Client: What are we starting from, and how does it sit?

The target, a YCII-related domain-containing protein from Auriculariales: MSLPPVTNYLVVAYDVPDSKRPVHREEHLAGAKAAHDDGRLPVAGAMFDEGATKMIGSTMLFKAESLEAVRKIIESDPYYINGVWDKERITILPFFRGY

The starting minibinder: LRFLRRLIRKGRRLLFSKHDDPELKQMFEYPKNQVLEAAESASPEAPEYLKRFKAAVENAGEELGIDVNKAKDAEEPGSFEELFEEALAEVQ

Modelled complex:
Amino acid sequence: MSLPPVTNYLVVAYDVPDSKRPVHREEHLAGAKAAHDDGRLPVAGAMFDEGATKMIGSTMLFKAESLEAVRKIIESDPYYINGVWDKERITILPFFRGY
Amino acid sequence: LRFLRRLIRKGRRLLFSKHDDPELKQMFEYPKNQVLEAAESASPEAPEYLKRFKAAVENAGEELGIDVNKAKDAEEPGSFEELFEEALAEVQ
Repeated sequence: MSLPPVTNYLVVAYDVPDSKRPVHREEHLAGAKAAHDDGRLPVAGAMFDEGATKMIGSTMLFKAESLEAVRKIIESDPYYINGVWDKERITILPFFRGY
Repeated sequence: LRFLRRLIRKGRRLLFSKHDDPELKQMFEYPKNQVLEAAESASPEAPEYLKRFKAAVENAGEELGIDVNKAKDAEEPGSFEELFEEALAEVQ
């Protein structure tokens, strides 16, 4: 019996305007840190506006068994639950690293 | 560029004396480098970059629950807002 293969999934999620990101950021970062330390989230960070003055979204690269597994992770994130991310502007796609 | 350097020092002390936050550090350092480069070259864009730096520091403060324009730091006299106005005059 073998485990399903894992691959990378890229997530790009934009915030709603004037989001409550600051309110939920500590809890989000704690979850992200745990996933990173466990090898499940090799890359994560905030996206900034063009002038780099304000956080406007999130980019994450997950290692997971399926897109559905990543979707469940995203839907349990404090930013999703509390409406920081615009639920209509979340992209989750398989990602094959060239480097 | 006495006042710009004081403004930068004030912002750094307000945001990072008690915090280790890589995203906020980049939020500070990126526009800081832009305004320093513009001011040192006497670029006509220096005032715009200074305003971006002020906004970035204010937004980083908001992420930490700090109003940088009201926060006090005895080791850097003058408010952040007052230093900004002096720095703005300095780069125009």

Consultant: The structures and effects I describe are computed, so real binding may differ. Binder D21, in a loop, and E23, in helix 2, form salt bridges with target R25. E23 also hydrogen-bonds to the target's A46 backbone. Along helix 2, L24 rests on target M55, M27 on F48 and T53, and Y30 on A52. From helix 3, A56 and N59 meet target T53, and E63 lies against P22.

Client: Binder Q34, in helix 2, has no stable target contact. Q to R at position 34 would impair recognition. True?

Consultant: Not true; predicted recognition stays steady. Arginine finds no partner either, so the starting design remains the baseline.

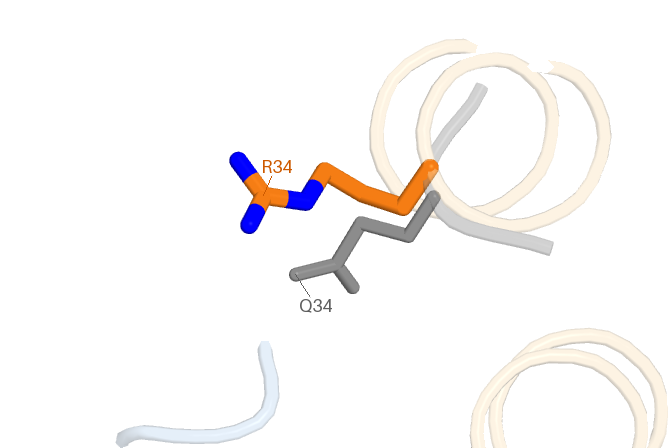
Q to R at position 34, with no target residue in range; close-ups show old side chains gray, new ones orange and target residues blue. In every panel, a dashed line is a polar contact in that particular model; the description keeps to bonds found in a majority of the models.

Client: Any benefit from S to A at position 17, E to G at 23 and P to H at 31? Of these, only E23 holds the target, at R25, A46 and M55.

Consultant: Yes, a predicted benefit, and this becomes the baseline. A17 and G23 make no lasting contact, but H31 sits against target A52 and hydrogen-bonds to its backbone. Binder N59 also settles onto target T53, and E63 onto M55. These gains may outweigh losing the glutamate, though no single swap can take the credit.

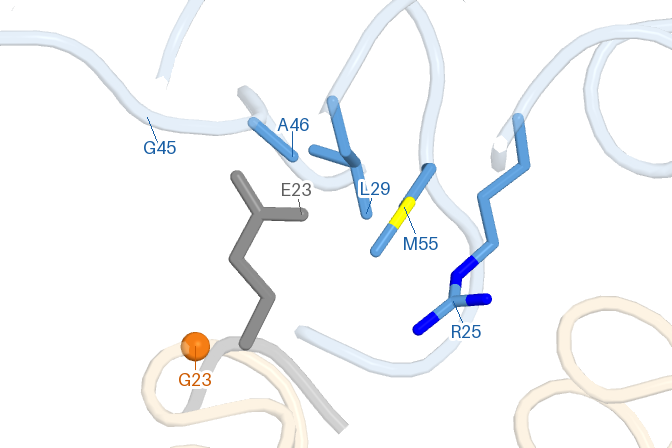
E to G at position 23, beside target R25, A46 and M55.

Client: Binder E63 now lies against target R21, P22 and M55. Does E to K at position 63 improve or spoil binding?

Consultant: It is predicted to spoil it badly, and the binder has no reliable placement. A positive charge beside target R21 is a plausible cause.

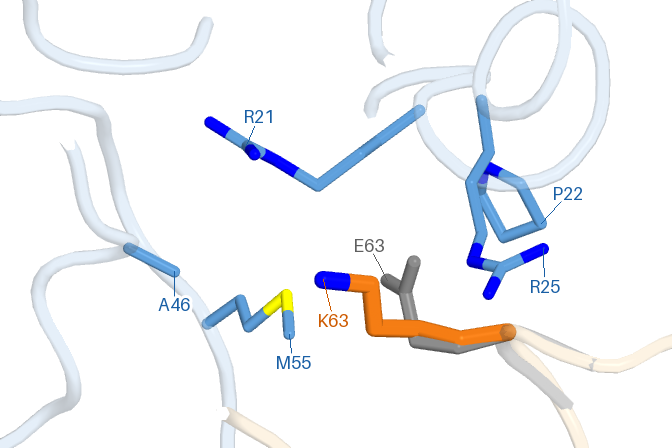
E to K at position 63, overlaid on the earlier pose near target R21, P22 and M55.

Client: Take M to F at position 27, E to H at 63 and L to F at 64. M27 touches target F48, E63 the patch around P22, and L64 grazes R25. Gain, loss or wash?

Consultant: A large predicted loss, with no convincing complex. Added bulk or the missing negative charge could be responsible.

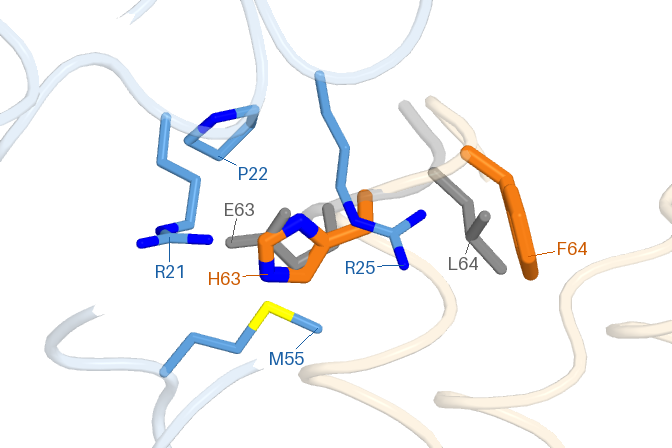
E to H at position 63 and L to F at 64, near target R21, P22 and R25.

Client: Should M to I at position 27, Y to N at 30 and R to S at 52 bind worse than the baseline? The old residues touch target F48, A52 and, faintly, T53, respectively.

Consultant: Yes, far worse in the prediction, and the docking becomes uncertain. Branched isoleucine and small asparagine may cover that surface poorly, but the swaps can't be separated.

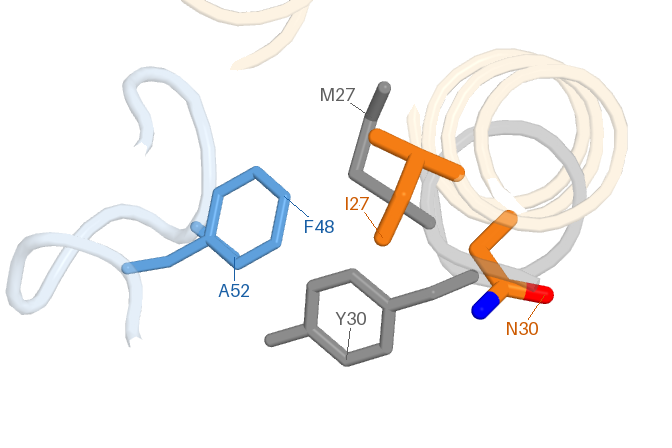
M to I at position 27 and Y to N at 30, near target F48 and A52.

Client: Binder G23 has no firm contact. G to E at position 23 would impair recognition. True?

Consultant: Not true; predicted recognition improves greatly, giving a new baseline that keeps A17 and H31. The restored glutamate pairs with target R25, lies against G45 and A46, and hydrogen-bonds to the A46 backbone. It also suits a helix better than glycine. The earlier gain therefore probably came despite the glycine.

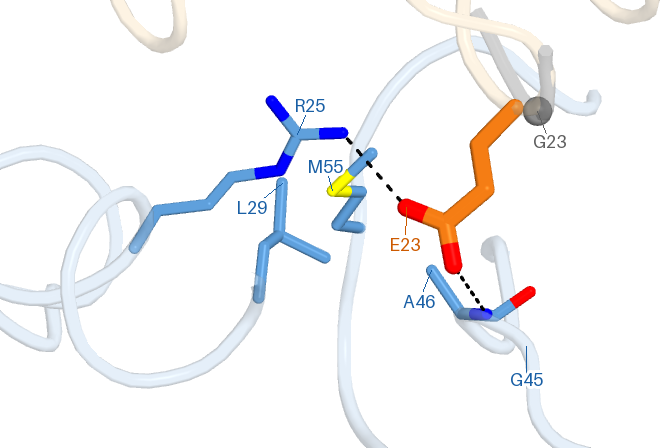
G to E at position 23, beside target R25, G45 and A46.

Client: Binder Q34 still has no partner. Any benefit from Q to R at position 34 on this baseline?

Consultant: No benefit and no harm predicted. Arginine again stays clear of the target, and we keep glutamine.

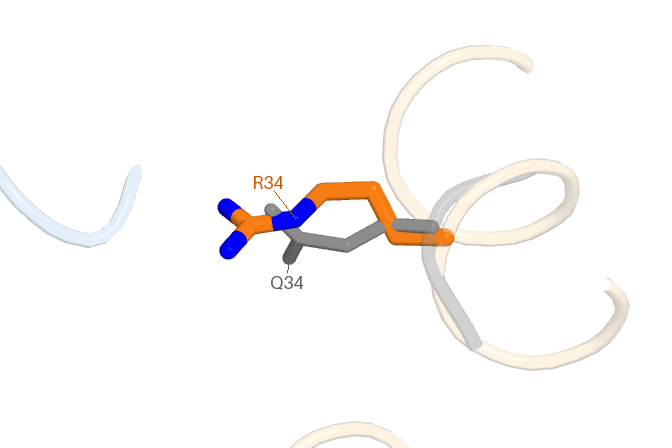
Q to R at position 34, with no target residue close enough to draw.

Client: Binder H31 touches target A52 and hydrogen-bonds to the backbone of G51 and A52. Does H to N at position 31 improve or spoil binding?

Consultant: It is expected to do neither. Asparagine keeps only the bond to A52, which suggests a modest polar side chain is enough here. H31 stays.

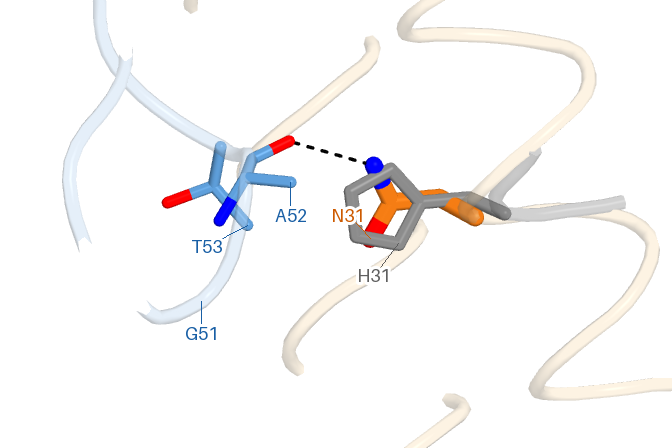
H to N at position 31, beside target G51 and A52.

Client: Binder D21 forms a salt bridge with target R25. D to Q at position 21: gain, loss or wash?

Consultant: A large predicted loss. Glutamine still hydrogen-bonds to R25, but it is neutral and longer. The short, charged aspartate seems to supply an attraction that a hydrogen bond alone cannot replace.

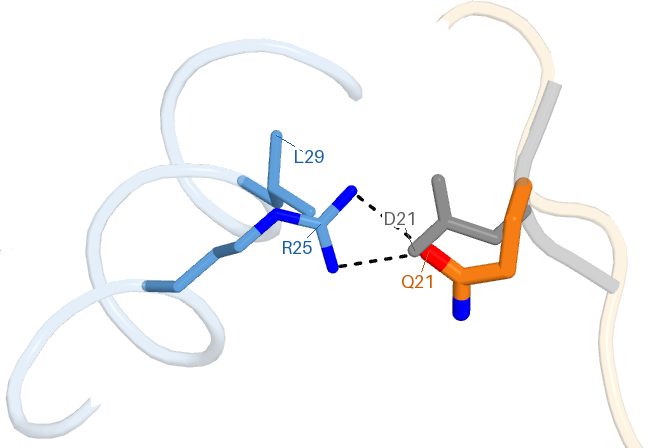
D to Q at position 21, near target R25 and L29.

Client: Binder E23 engages target R25, G45 and A46. Should E to R at position 23 bind worse than the baseline?

Consultant: No, about the same in the prediction, so E23 stays. Arginine brings positive charge near target R21 and R25, yet stretches across L29, G45, A46 and M55. Binder N59 gains contact with target K54, while E63 leaves P22. The broader packing may offset the repulsion.

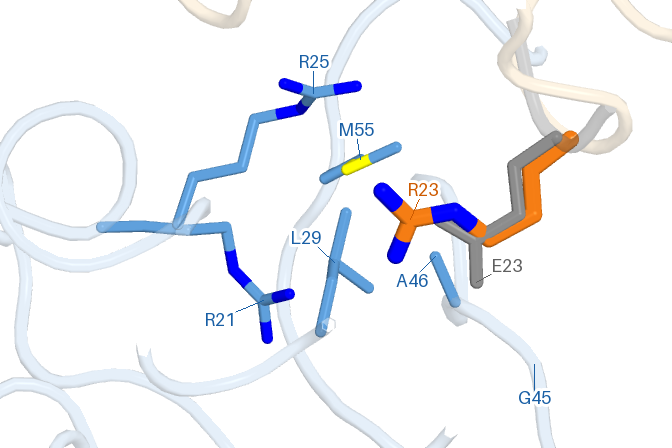
E to R at position 23, among target R21, R25, L29, A46 and M55.

Client: Binder L24 touches target R25 and M55, E62 brushes P22, and E63 spans R21, P22, R25 and M55. L to Q at position 24, with E to Y at both 62 and 63, would impair recognition. True?

Consultant: True, predicted recognition is severely impaired. Y62 leans on target P22, but Q24 and Y63 both lose R25. Removing negative charges near the target's arginines may contribute, as may making position 24 polar.

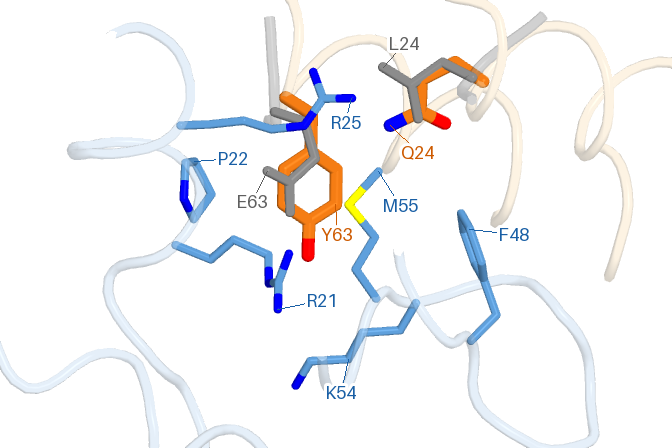
E to Y at position 63 and L to Q at 24, near target R21, P22, R25 and M55.

Client: Binder M27 rests on target F48. Any benefit from M to L at position 27?

Consultant: None; it's a predicted liability. Leucine keeps F48 and adds target A52, and binder R52 gains T53, so the contacts don't explain the drop. Flexible, unbranched methionine may simply fit the ring better.

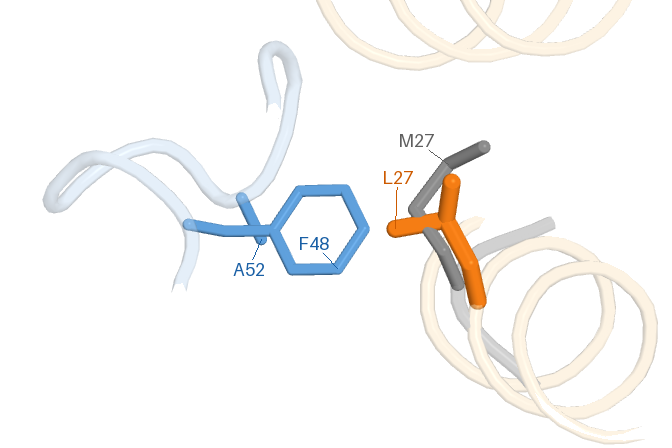
M to L at position 27, beside target F48 and A52.

Client: Do E to K at position 23, L to F at 24 and E to K at 63 improve or spoil binding? All the old residues touch target R25 and its surroundings.

Consultant: They are predicted to spoil it severely, leaving no trustworthy arrangement. Lysines facing the target's arginines probably repel, and the swap at 63 has already been damaging alone.

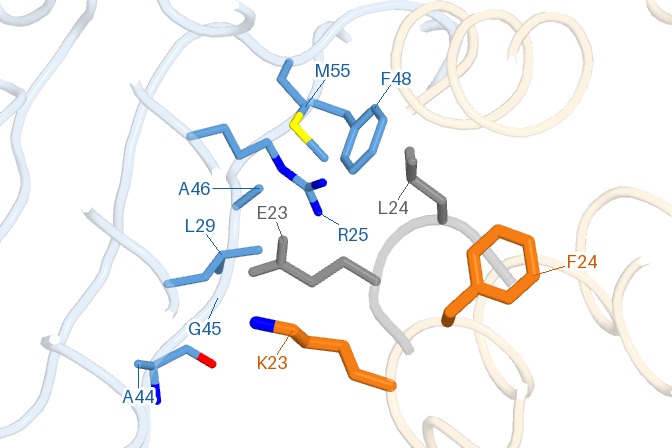
E to K at position 23 and L to F at 24, overlaid on the earlier pose near target R25, A46 and M55.

Client: Binder R12, in helix 1, makes no regular target contact. R to E at position 12: gain, loss or wash?

Consultant: A predicted gain, and E12 joins the baseline. It doesn't touch the target either, so contacts offer no explanation. An effect on the binder's overall charge or helix stability is possible.

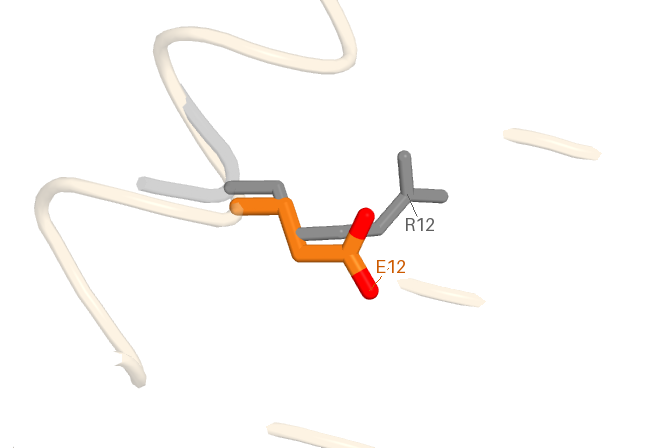
R to E at position 12, with no target residue close enough to draw.

Client: Binder L24 sits against target R25 and M55. Should L to Y at position 24 bind worse than the baseline?

Consultant: Yes, worse in the prediction. Tyrosine keeps those contacts and reaches target F48, while binder E23 picks up M55. However, binder E63 leaves target R21, R25 and M55 and forms a salt bridge with K54. The larger ring apparently pushes its neighbour out of a better position.

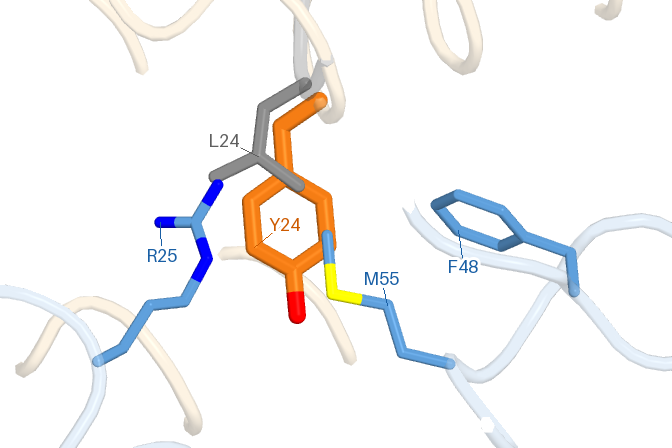
L to Y at position 24, among target R25, F48 and M55.

Client: Binder E63 touches target R21, P22, R25 and M55. On this baseline, E to K at position 63 would impair recognition. True?

Consultant: True, predicted recognition suffers greatly. Lysine keeps P22 and M55 but loses the arginines. That fits charge repulsion, even though the glutamate forms no salt bridge with them.

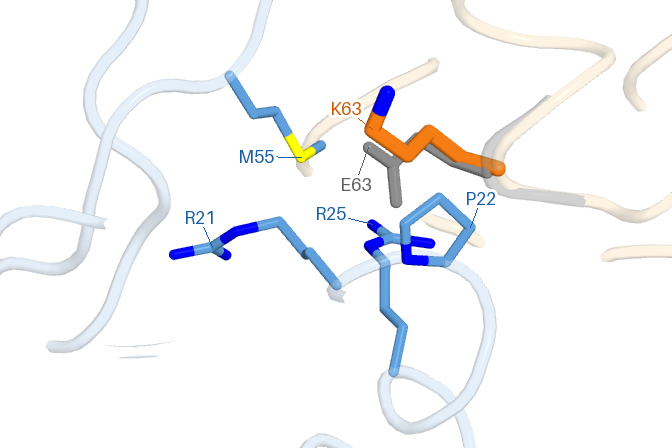
E to K at position 63, near target R21, P22, R25 and M55.

Client: Any benefit from D to Y at position 21, L to D at 24 and E to D at 63? D21 pairs with target R25, while L24 and E63 touch R25 and M55, E63 also reaching R21 and P22.

Consultant: None; together they're a major predicted liability. Y21 trades its salt bridge for contact with target L29. D24 pairs with R25 but loses M55, and the shorter D63 reaches only P22. Relocating the salt bridge evidently doesn't make up for the combined losses.

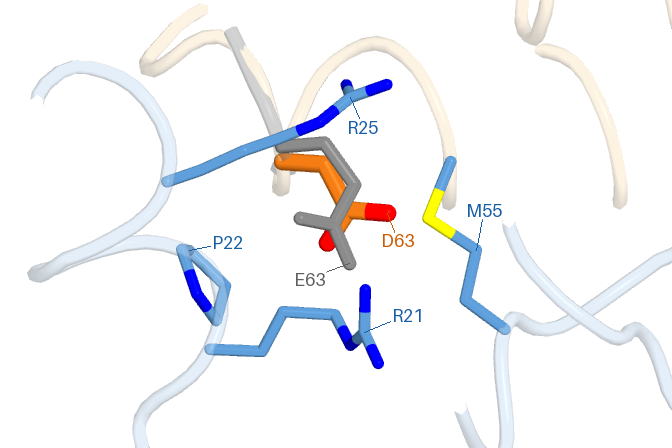
E to D at position 63, near target R21, P22, R25 and M55.

Client: Do L to M at position 24, Y to R at 30 and E to Q at 62 improve or spoil binding? L24 touches target R25 and M55, Y30 covers A52, and E62 skims P22.

Consultant: They are expected to spoil it badly. M24 keeps only M55, which binder E23 also picks up. R30 still touches target A52, but binder H31 no longer rests on it, and Q62 remains marginal. Looser packing and a more positive binder could both matter.

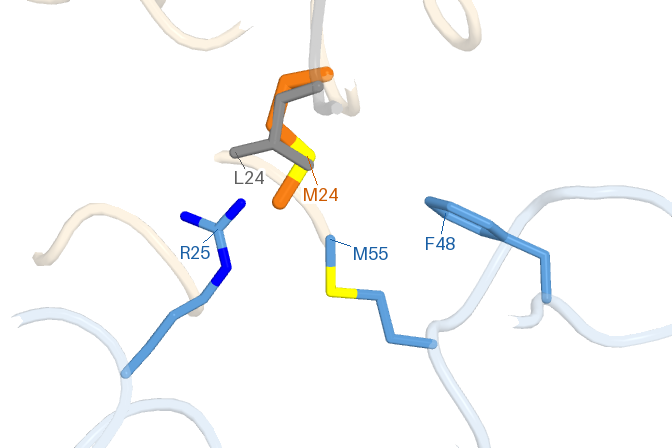
L to M at position 24, near target R25, F48 and M55.

Client: Binder L64 only grazes target R25. L to N at position 64: gain, loss or wash?

Consultant: A predicted loss. Asparagine hydrogen-bonds to R25, but binder E63 slips off target P22. Leucine may be better at holding this part of helix 3 in place.

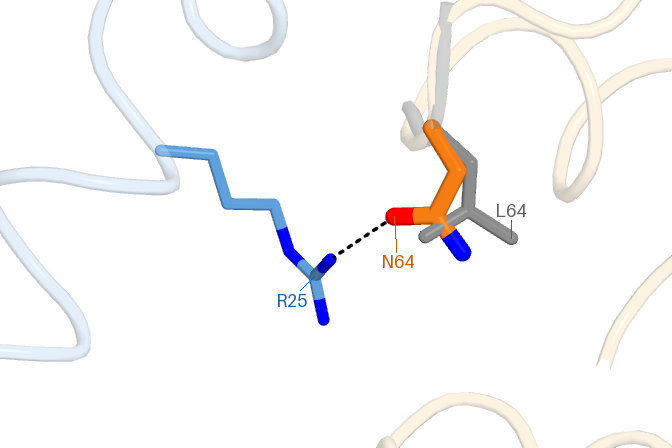
L to N at position 64, beside target R25.

Client: Which design comes out best overall?

Consultant: The one carrying R to E at position 12, S to A at 17 and P to H at 31, with E23 restored. It is predicted to bind far better than the start, with a confidently modelled interface.

Its sequence: LRFLRRLIRKGERLLFAKHDDPELKQMFEYHKNQVLEAAESASPEAPEYLKRFKAAVENAGEELGIDVNKAKDAEEPGSFEELFEEALAEVQ

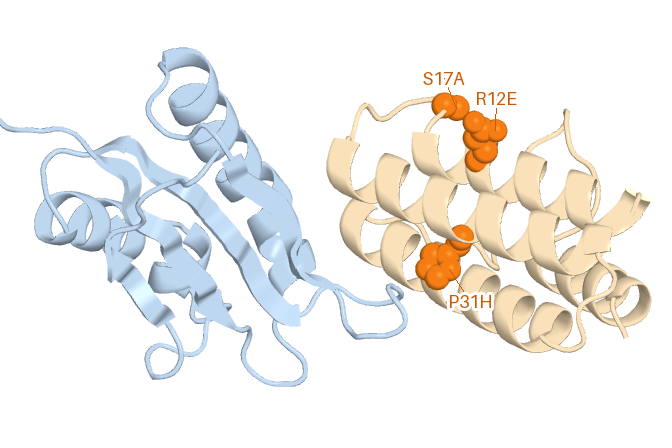
The final complex, with the target pale blue, the binder pale orange and side chains that differ from the start as orange spheres.

Client: What does this target want from a binder?

Consultant: The predictions favor acidic side chains around its R21 and R25, especially aspartate at binder position 21 and glutamate at 63. Position 23 favors a long side chain over glycine: glutamate, or about equally arginine. Leucine at 24 and methionine at 27 suit the target's greasy M55 and F48, and leucine is preferred to asparagine at 64.

The target's loop around A52 and T53 is met by binder Y30, a hydrogen-bonding histidine or asparagine at 31, and A55, A56 and N59, although only position 31 among these is varied alone. Away from the interface, glutamate is favored over arginine at 12.

The predictions argue against lysine at 63, glutamine at 21, a bulky tyrosine at 24 and leucine at 27. They favor preserving the charge and fit around R25 over simply adding contacts.